What makes a minibinder fit the Plasmid stabilization system protein from Cytophagia

The target is the Plasmid stabilization system protein from Cytophagia, or possibly one domain of it.

Target sequence: MTKRATSSYSSIREYISNRFGETVARAFEQRVVDFLDLLENFPEIGSMEVPEKQIQGFQITKQTRVFYRIKGERIIILVFFDVRQDPKRKPK

Starting 72-residue minibinder: DEEGKEALRSALSMMKIKKFAKAMLKAVKKGKMSKKTVTKNFNKMIKKLSKDDPEAGDILIRLKKYFLKMLQ

The predicted pose of the binder on its target:
Amino acid sequence: MTKRATSSYSSIREYISNRFGETVARAFEQRVVDFLDLLENFPEIGSMEVPEKQIQGFQITKQTRVFYRIKGERIIILVFFDVRQDPKRKPK
Amino acid sequence: DEEGKEALRSALSMMKIKKFAKAMLKAVKKGKMSKKTVTKNFNKMIKKLSKDDPEAGDILIRLKKYFLKMLQ
């Protein structure tokens, strides 16, 4: 995983752990791990998001989307995005 | 709370999909699966999981297309 992917993932997992507890955070982690394993075996399940850069994406949960690039047999995870951690969602 | 419960169900759903997809691939490579049987098995799993985990359902729909294409 890239530095951006690692940083964004860690931020989301920390948010989940703080809000919902470590048990829920581990469940989220397991879903991500299982999704990446599935993607490695069946790369066709992703959606092409940015064709000119070969960036694909997938909605892992209702709130979390992952962006990645397939390079030969490798999958390069670029970044994770979670709507619950978007700073622009601060209440007024 | 509800977001926490969804996360737990989602982990189970993805594990089920992974096991299901691997079993289906093995059966197809053995020549034991028809297009009709593949469609029936995928539709059943999609119906089971899409209600509470729409993202898991979407994965199954994409896998179904892949397996049917492989059988052509």

Everything here, structures and outcomes alike, is computed rather than measured in any assay.

The first variant, E6T+A21M, comes out with a predicted loss of affinity against the parent sequence, which stays as it was. Both swaps sit in the binder's helix 1. In the parent, A21 lies against the target's F42, while E6 only brushes the target's Q63. With the swaps in place, the model settles on no reliable position for either new side chain. Methionine is much bulkier than alanine, so crowding near F42 is a possible reason, but E6T changes at the same time and may share the blame.

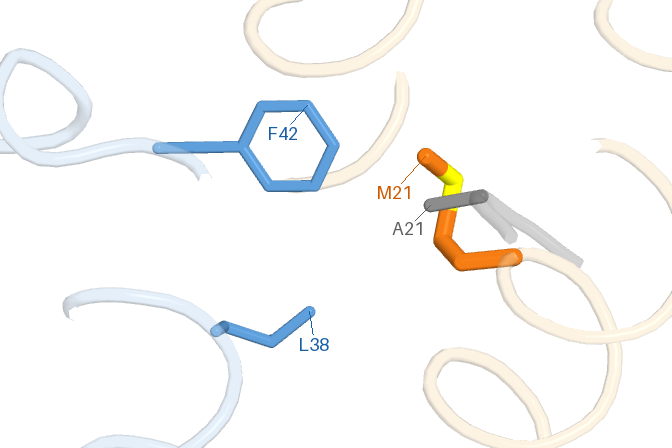
Close-up of A21M with target residues L38 and F42; the old side chain is gray, the new one orange and the target blue. These views use one predicted model apiece and draw its polar contacts as dashes; only those that persist from model to model count as bonds in the text.

Next is A7L+A11L+M15F, three larger side chains along helix 1. Against the target, the prediction is no real effect, so the parent sequence is kept. A7 has only slight contact with the target's V24 and A27; L7 reaches I16, V24 and T61. L11 keeps A11's contact with A27 and adds R31, while position 15 stays at the edge of D34 either way. Elsewhere, the binder's E3 gains a salt bridge with the target's R19 and E55 loses its contact with I60. The added greasy contact may simply be offset by costs the contacts don't show.

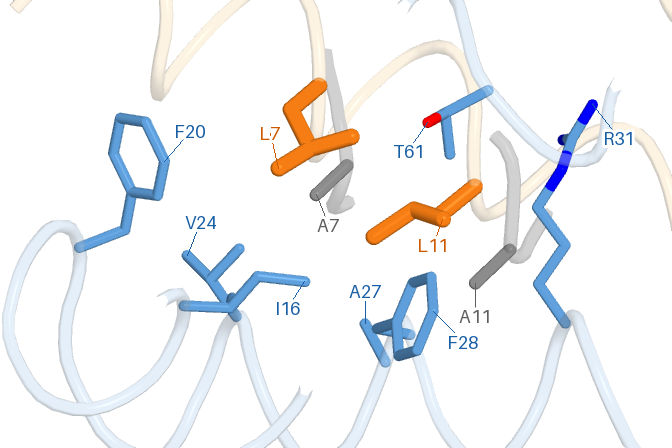
Close-up of A7L and A11L with target residues I16, F20, V24, A27, F28, R31 and T61.

E55D+A56M moves to helix 3. Relative to the parent sequence, this pair seems to disfavor complex formation in the predictions, and it is not carried forward. E55 rests on the target's Q59, I60, T61 and K62, and its neighbor A56 has a glancing contact with R31. Neither D55 nor M56 gets a dependable placement. Aspartate keeps the negative charge but is shorter than glutamate, so it may reach this strand edge and loop less well. The methionine next door could matter just as much.

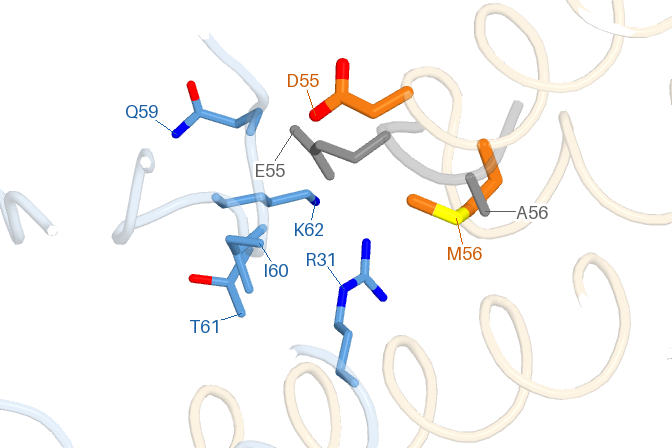
Close-up of E55D and A56M with target residues R31, Q59, I60, T61 and K62.

L8F+K18R returns to helix 1, and this variant is at predicted affinity parity; the parent sequence stands. K18 forms salt bridges with the target's D34 and D37. R18 keeps the one with D37, still touches D34, and adds contact with L38. F8, like L8, has only light contact, near A27. The binder's I17 also picks up L38, while D1 loses F20. Arginine and lysine are both positively charged, which probably explains why the acidic patch tolerates the exchange.

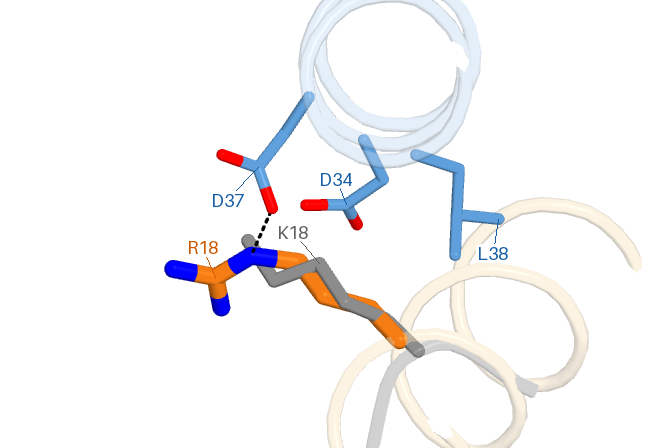
Close-up of K18R with target residues D34, D37 and L38.

The next variant, M15Y+L25A, also changes two helix 1 positions. Against the target: no effect predicted, and no change to the parent sequence. L25 lies on F42, and the smaller A25 still does. Y15 stays on the fringe of D34, just as M15 did. Around them, I17 gains L38 and I59 gains F35, while D1 again loses F20. Since F42 also has other binder residues against it, a trimmed side chain at 25 may cost little.

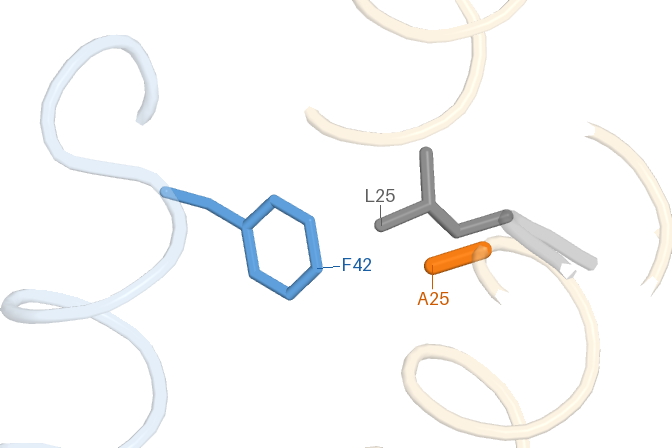
Close-up of L25A with target residue F42.

With A11E+E55G, one swap falls in helix 1 and the other in helix 3. Relative to the parent sequence, the pair is predicted to disfavor complex formation, so neither swap is kept. A11 sits on the target's A27, and E55 covers Q59 through K62. The model gives no trustworthy placement for E11 or G55. Glycine has no side chain with which to replace glutamate's contacts, a likely contributor, though the new charge at 11 can't be ruled out as the cause.

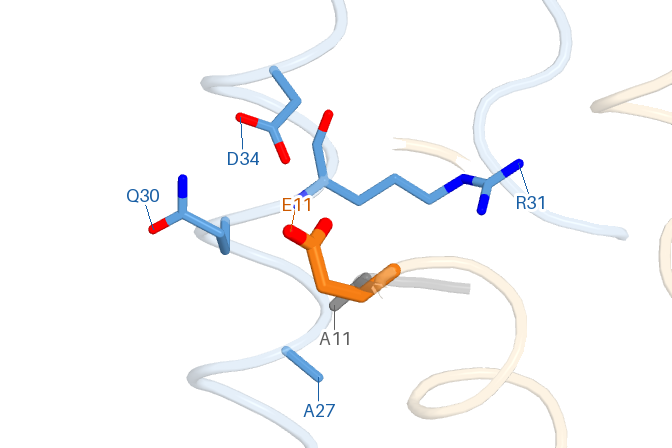
Close-up of A11E with target residues A27, Q30, R31 and D34.

M15L+L25N tests the same two helix 1 positions as before with different residues. This variant lands at predicted affinity parity, leaving the parent sequence in place. N25 still lies against F42 even though it is polar, and L15 remains at the margin of D34. Together with the alanine result, this suggests that position 25 is not very demanding, at least with these partners.

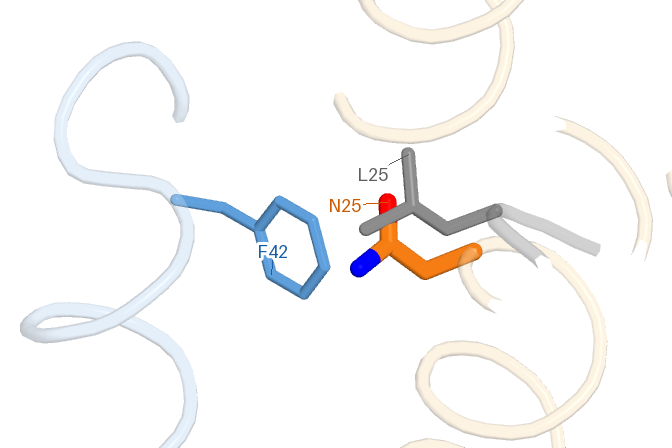
Close-up of L25N with target residue F42.

D1S+I59L pairs the loop at the binder's start with helix 3. Against the target, the prediction is favorable, and both swaps enter the parent sequence. D1 had touched F20; S1 has no lasting contact. I59 had rested on F58, and L59 covers both F58 and I45. A7 also gains V24, while E3 loses its salt bridge with R84. Leucine's differently branched side chain may suit this greasy patch better, though D1S could have contributed.

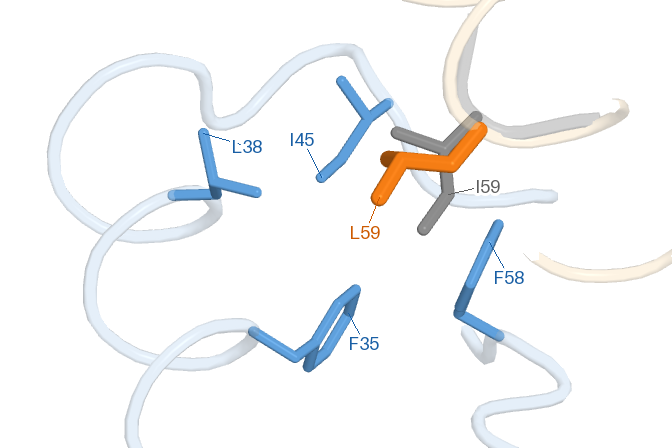
Close-up of I59L with target residues F35, L38, I45 and F58.

On that new parent, K22F+R62P changes helix 1 and helix 3. Relative to it, the pair seems to disfavor complex formation, by prediction, and is dropped. K22 had a salt bridge with the target's D37; F22 instead lies on N41 and F42. R62's side chain had hydrogen bonds to S47 and to the backbone of I45 and G46, plus contact with I45 and F58. P62 retains only I45. Losing those polar contacts may explain the result, but the pair leaves K22F unresolved.

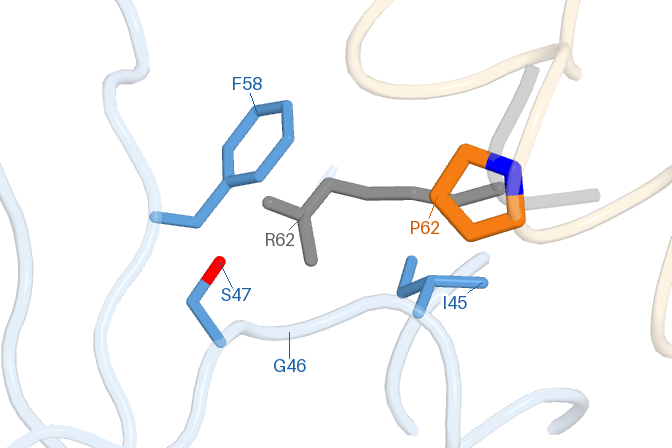
Close-up of R62P with target residues I45, G46, S47 and F58.

E6D+A56P follows, and this variant shows a large predicted loss of affinity. The parent sequence is unchanged. Neither E6 nor D6 has a steady target contact, and P56 loses A56's faint touch on R31. The wider effects are bigger: M14 loses F35, D53 loses its salt bridge with R31, and E55 swaps Q59 for a salt bridge with R31. Proline tends to disrupt helices, so A56P may well have disturbed helix 3, though E6D is not cleared.

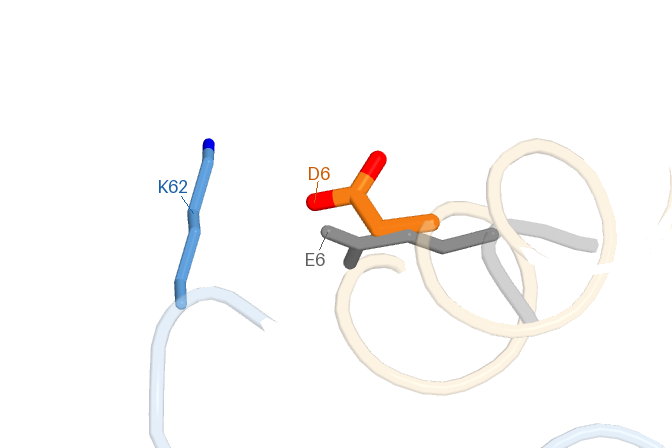
Close-up of E6D with target residue K62.

L8M+M15K+D53H makes two swaps in helix 1 and one in a loop. Against the target, the prediction is strongly unfavorable, and all three are left behind. M8 actually gains contact, lying on T23 and A27, and K15 stays near D34. D53, however, had a salt bridge with the target's R31, and H53 has no steady contact. A7 loses V24, and E55 loses Q59 and T61. The missing negative charge opposite R31 is a plausible reason, but three swaps together prove nothing about any one.

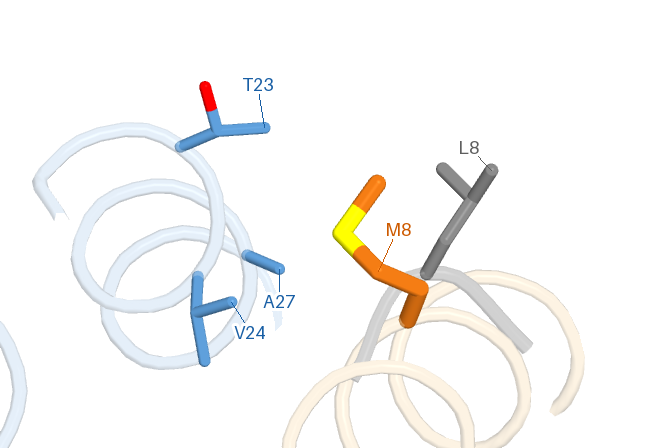
Close-up of L8M with target residues T23, V24 and A27.

M15L+S50G+Y66H spans helices 1, 2 and 3. Relative to the parent sequence, it seems to favor complex formation in the predictions, and all three swaps are carried forward. L15 keeps a marginal contact with D34, and position 50 touches nothing steadily before or after. Y66 had lain on F42 and E44; H66 is seen on F42 alone. These contacts don't explain the gain, and nothing here separates the three swaps.

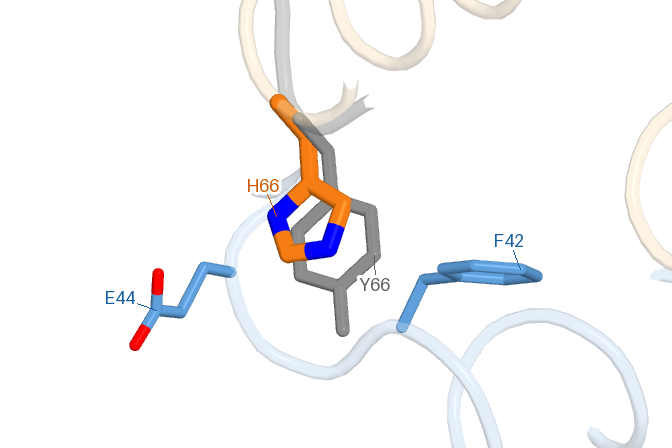
Close-up of Y66H with target residues F42 and E44.

K18I+L59W now alters the updated parent in helix 1 and helix 3. This variant has a large predicted affinity loss and is discarded. K18 had salt bridges with D34 and D37 and also touched L38; L59 rested on I45 and F58. The model places neither I18 nor W59 with confidence. Isoleucine carries no charge to answer the two aspartates, a probable part of the problem, while the much larger tryptophan may be another.

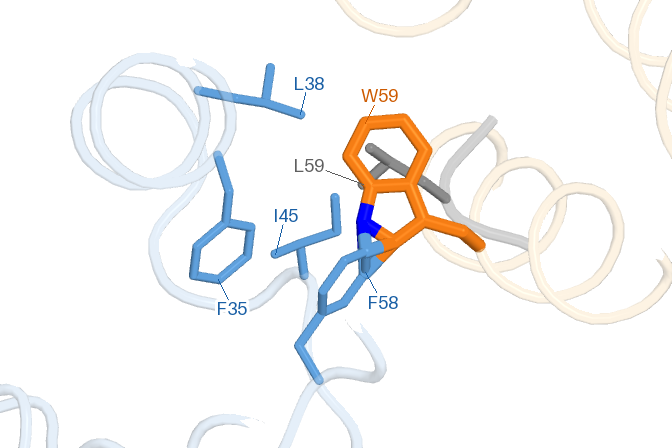
Close-up of L59W with target residues F35, L38, I45 and F58.

E3K+A7L goes back to the start of helix 1. Against the target, the prediction is unfavorable, so the parent sequence stays. Yet K3 still lies on F20, as E3 did, L7 still lies on V24, and L8 even gains T23. The contacts offer no explanation. A7L was neutral in its earlier grouping, but that was with other partners and an older parent, so it doesn't pin the loss on E3K.

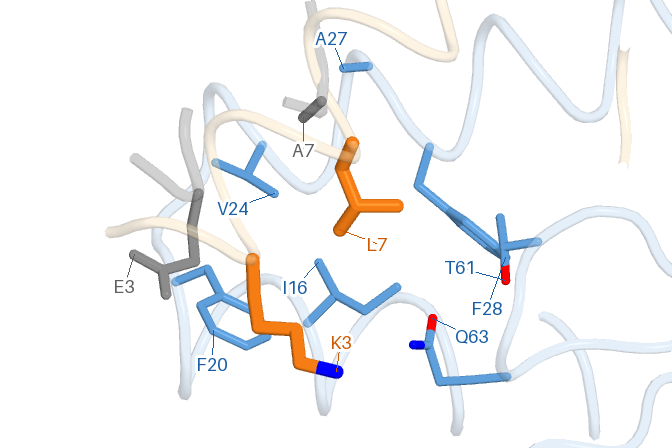
Close-up of E3K and A7L with target residues I16, F20, V24, A27, F28, T61 and Q63.

E3V+K22F places two hydrophobic residues in helix 1. Relative to the parent sequence, the pair is predicted to favor complex formation, and both swaps are kept. V3 holds on to F20 and adds V24. K22 gives up its salt bridge with D37, and F22 lies on N41 and F42 instead. An aromatic ring beside F42 may repay the lost charge pair, especially as K18 still serves D37.

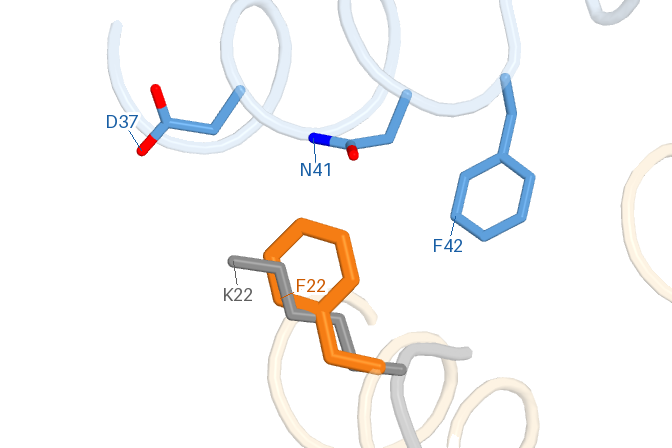
Close-up of K22F with target residues D37, N41 and F42.

V3E+E55Q restores the old glutamate in helix 1 and changes helix 3. For this variant, the prediction is an affinity loss, and the parent sequence remains. E3 keeps F20 but gives up V24. Q55 keeps Q59 and T61, gains I60 and loses K62. Glutamine is neutral, so it can't offer a negative charge to the lysine, which may matter; the return of E3 may matter too.

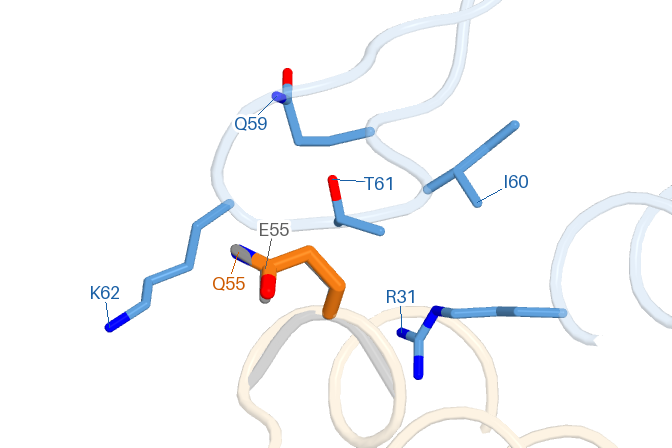
Close-up of E55Q with target residues R31, Q59, I60, T61 and K62.

The best design overall is therefore the parent carrying D1S, E3V, M15L, K22F, S50G, I59L and Y66H, predicted to be far better than the start, with a confidently modelled interface.

Best design: SEVGKEALRSALSMLKIKKFAFAMLKAVKKGKMSKKTVTKNFNKMIKKLGKDDPEAGDLLIRLKKHFLKMLQ

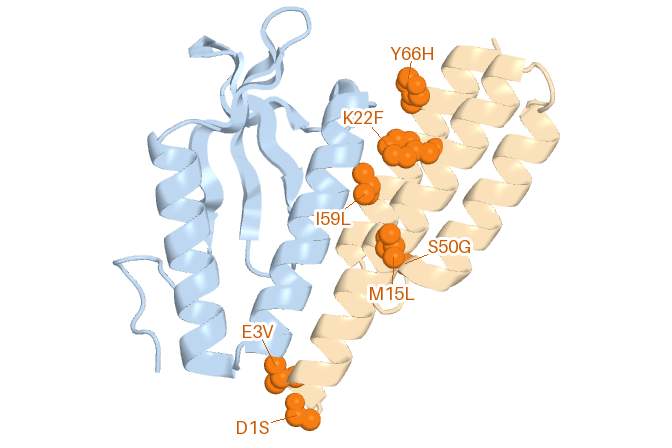
The whole final complex, with the target pale blue, the binder pale orange and the side chains that differ from the start as orange spheres.

What do the predictions favor in a binder for this target? First, a hydrophobic surface around F42, shared by A21, F22, L25, L63, H66 and F67. Position 22 appears to accept phenylalanine, and 25 tolerates small or polar residues, but methionine at 21 is a risk. Near F20 and V24, valine at position 3 appears in the better design of both comparisons with glutamate, though never tested alone. Position 59 favors leucine over isoleucine, with tryptophan best avoided.

Second, matching charge. Position 18 wants a positive side chain facing D34 and D37: arginine holds level, while isoleucine appears in a heavy loss. D53 pairs with R31 and looks worth keeping. At 55, aspartate, glycine and glutamine all appear in losing pairs, so glutamate is the safest choice. R62, with its hydrogen bonds around I45 to S47, also seems worth preserving.

Finally, avoid proline at 56 and 62 in helix 3, and glutamate at 11, where leucine was tolerated. Most of these swaps were tested in company, so each lesson is a lean, not a proof.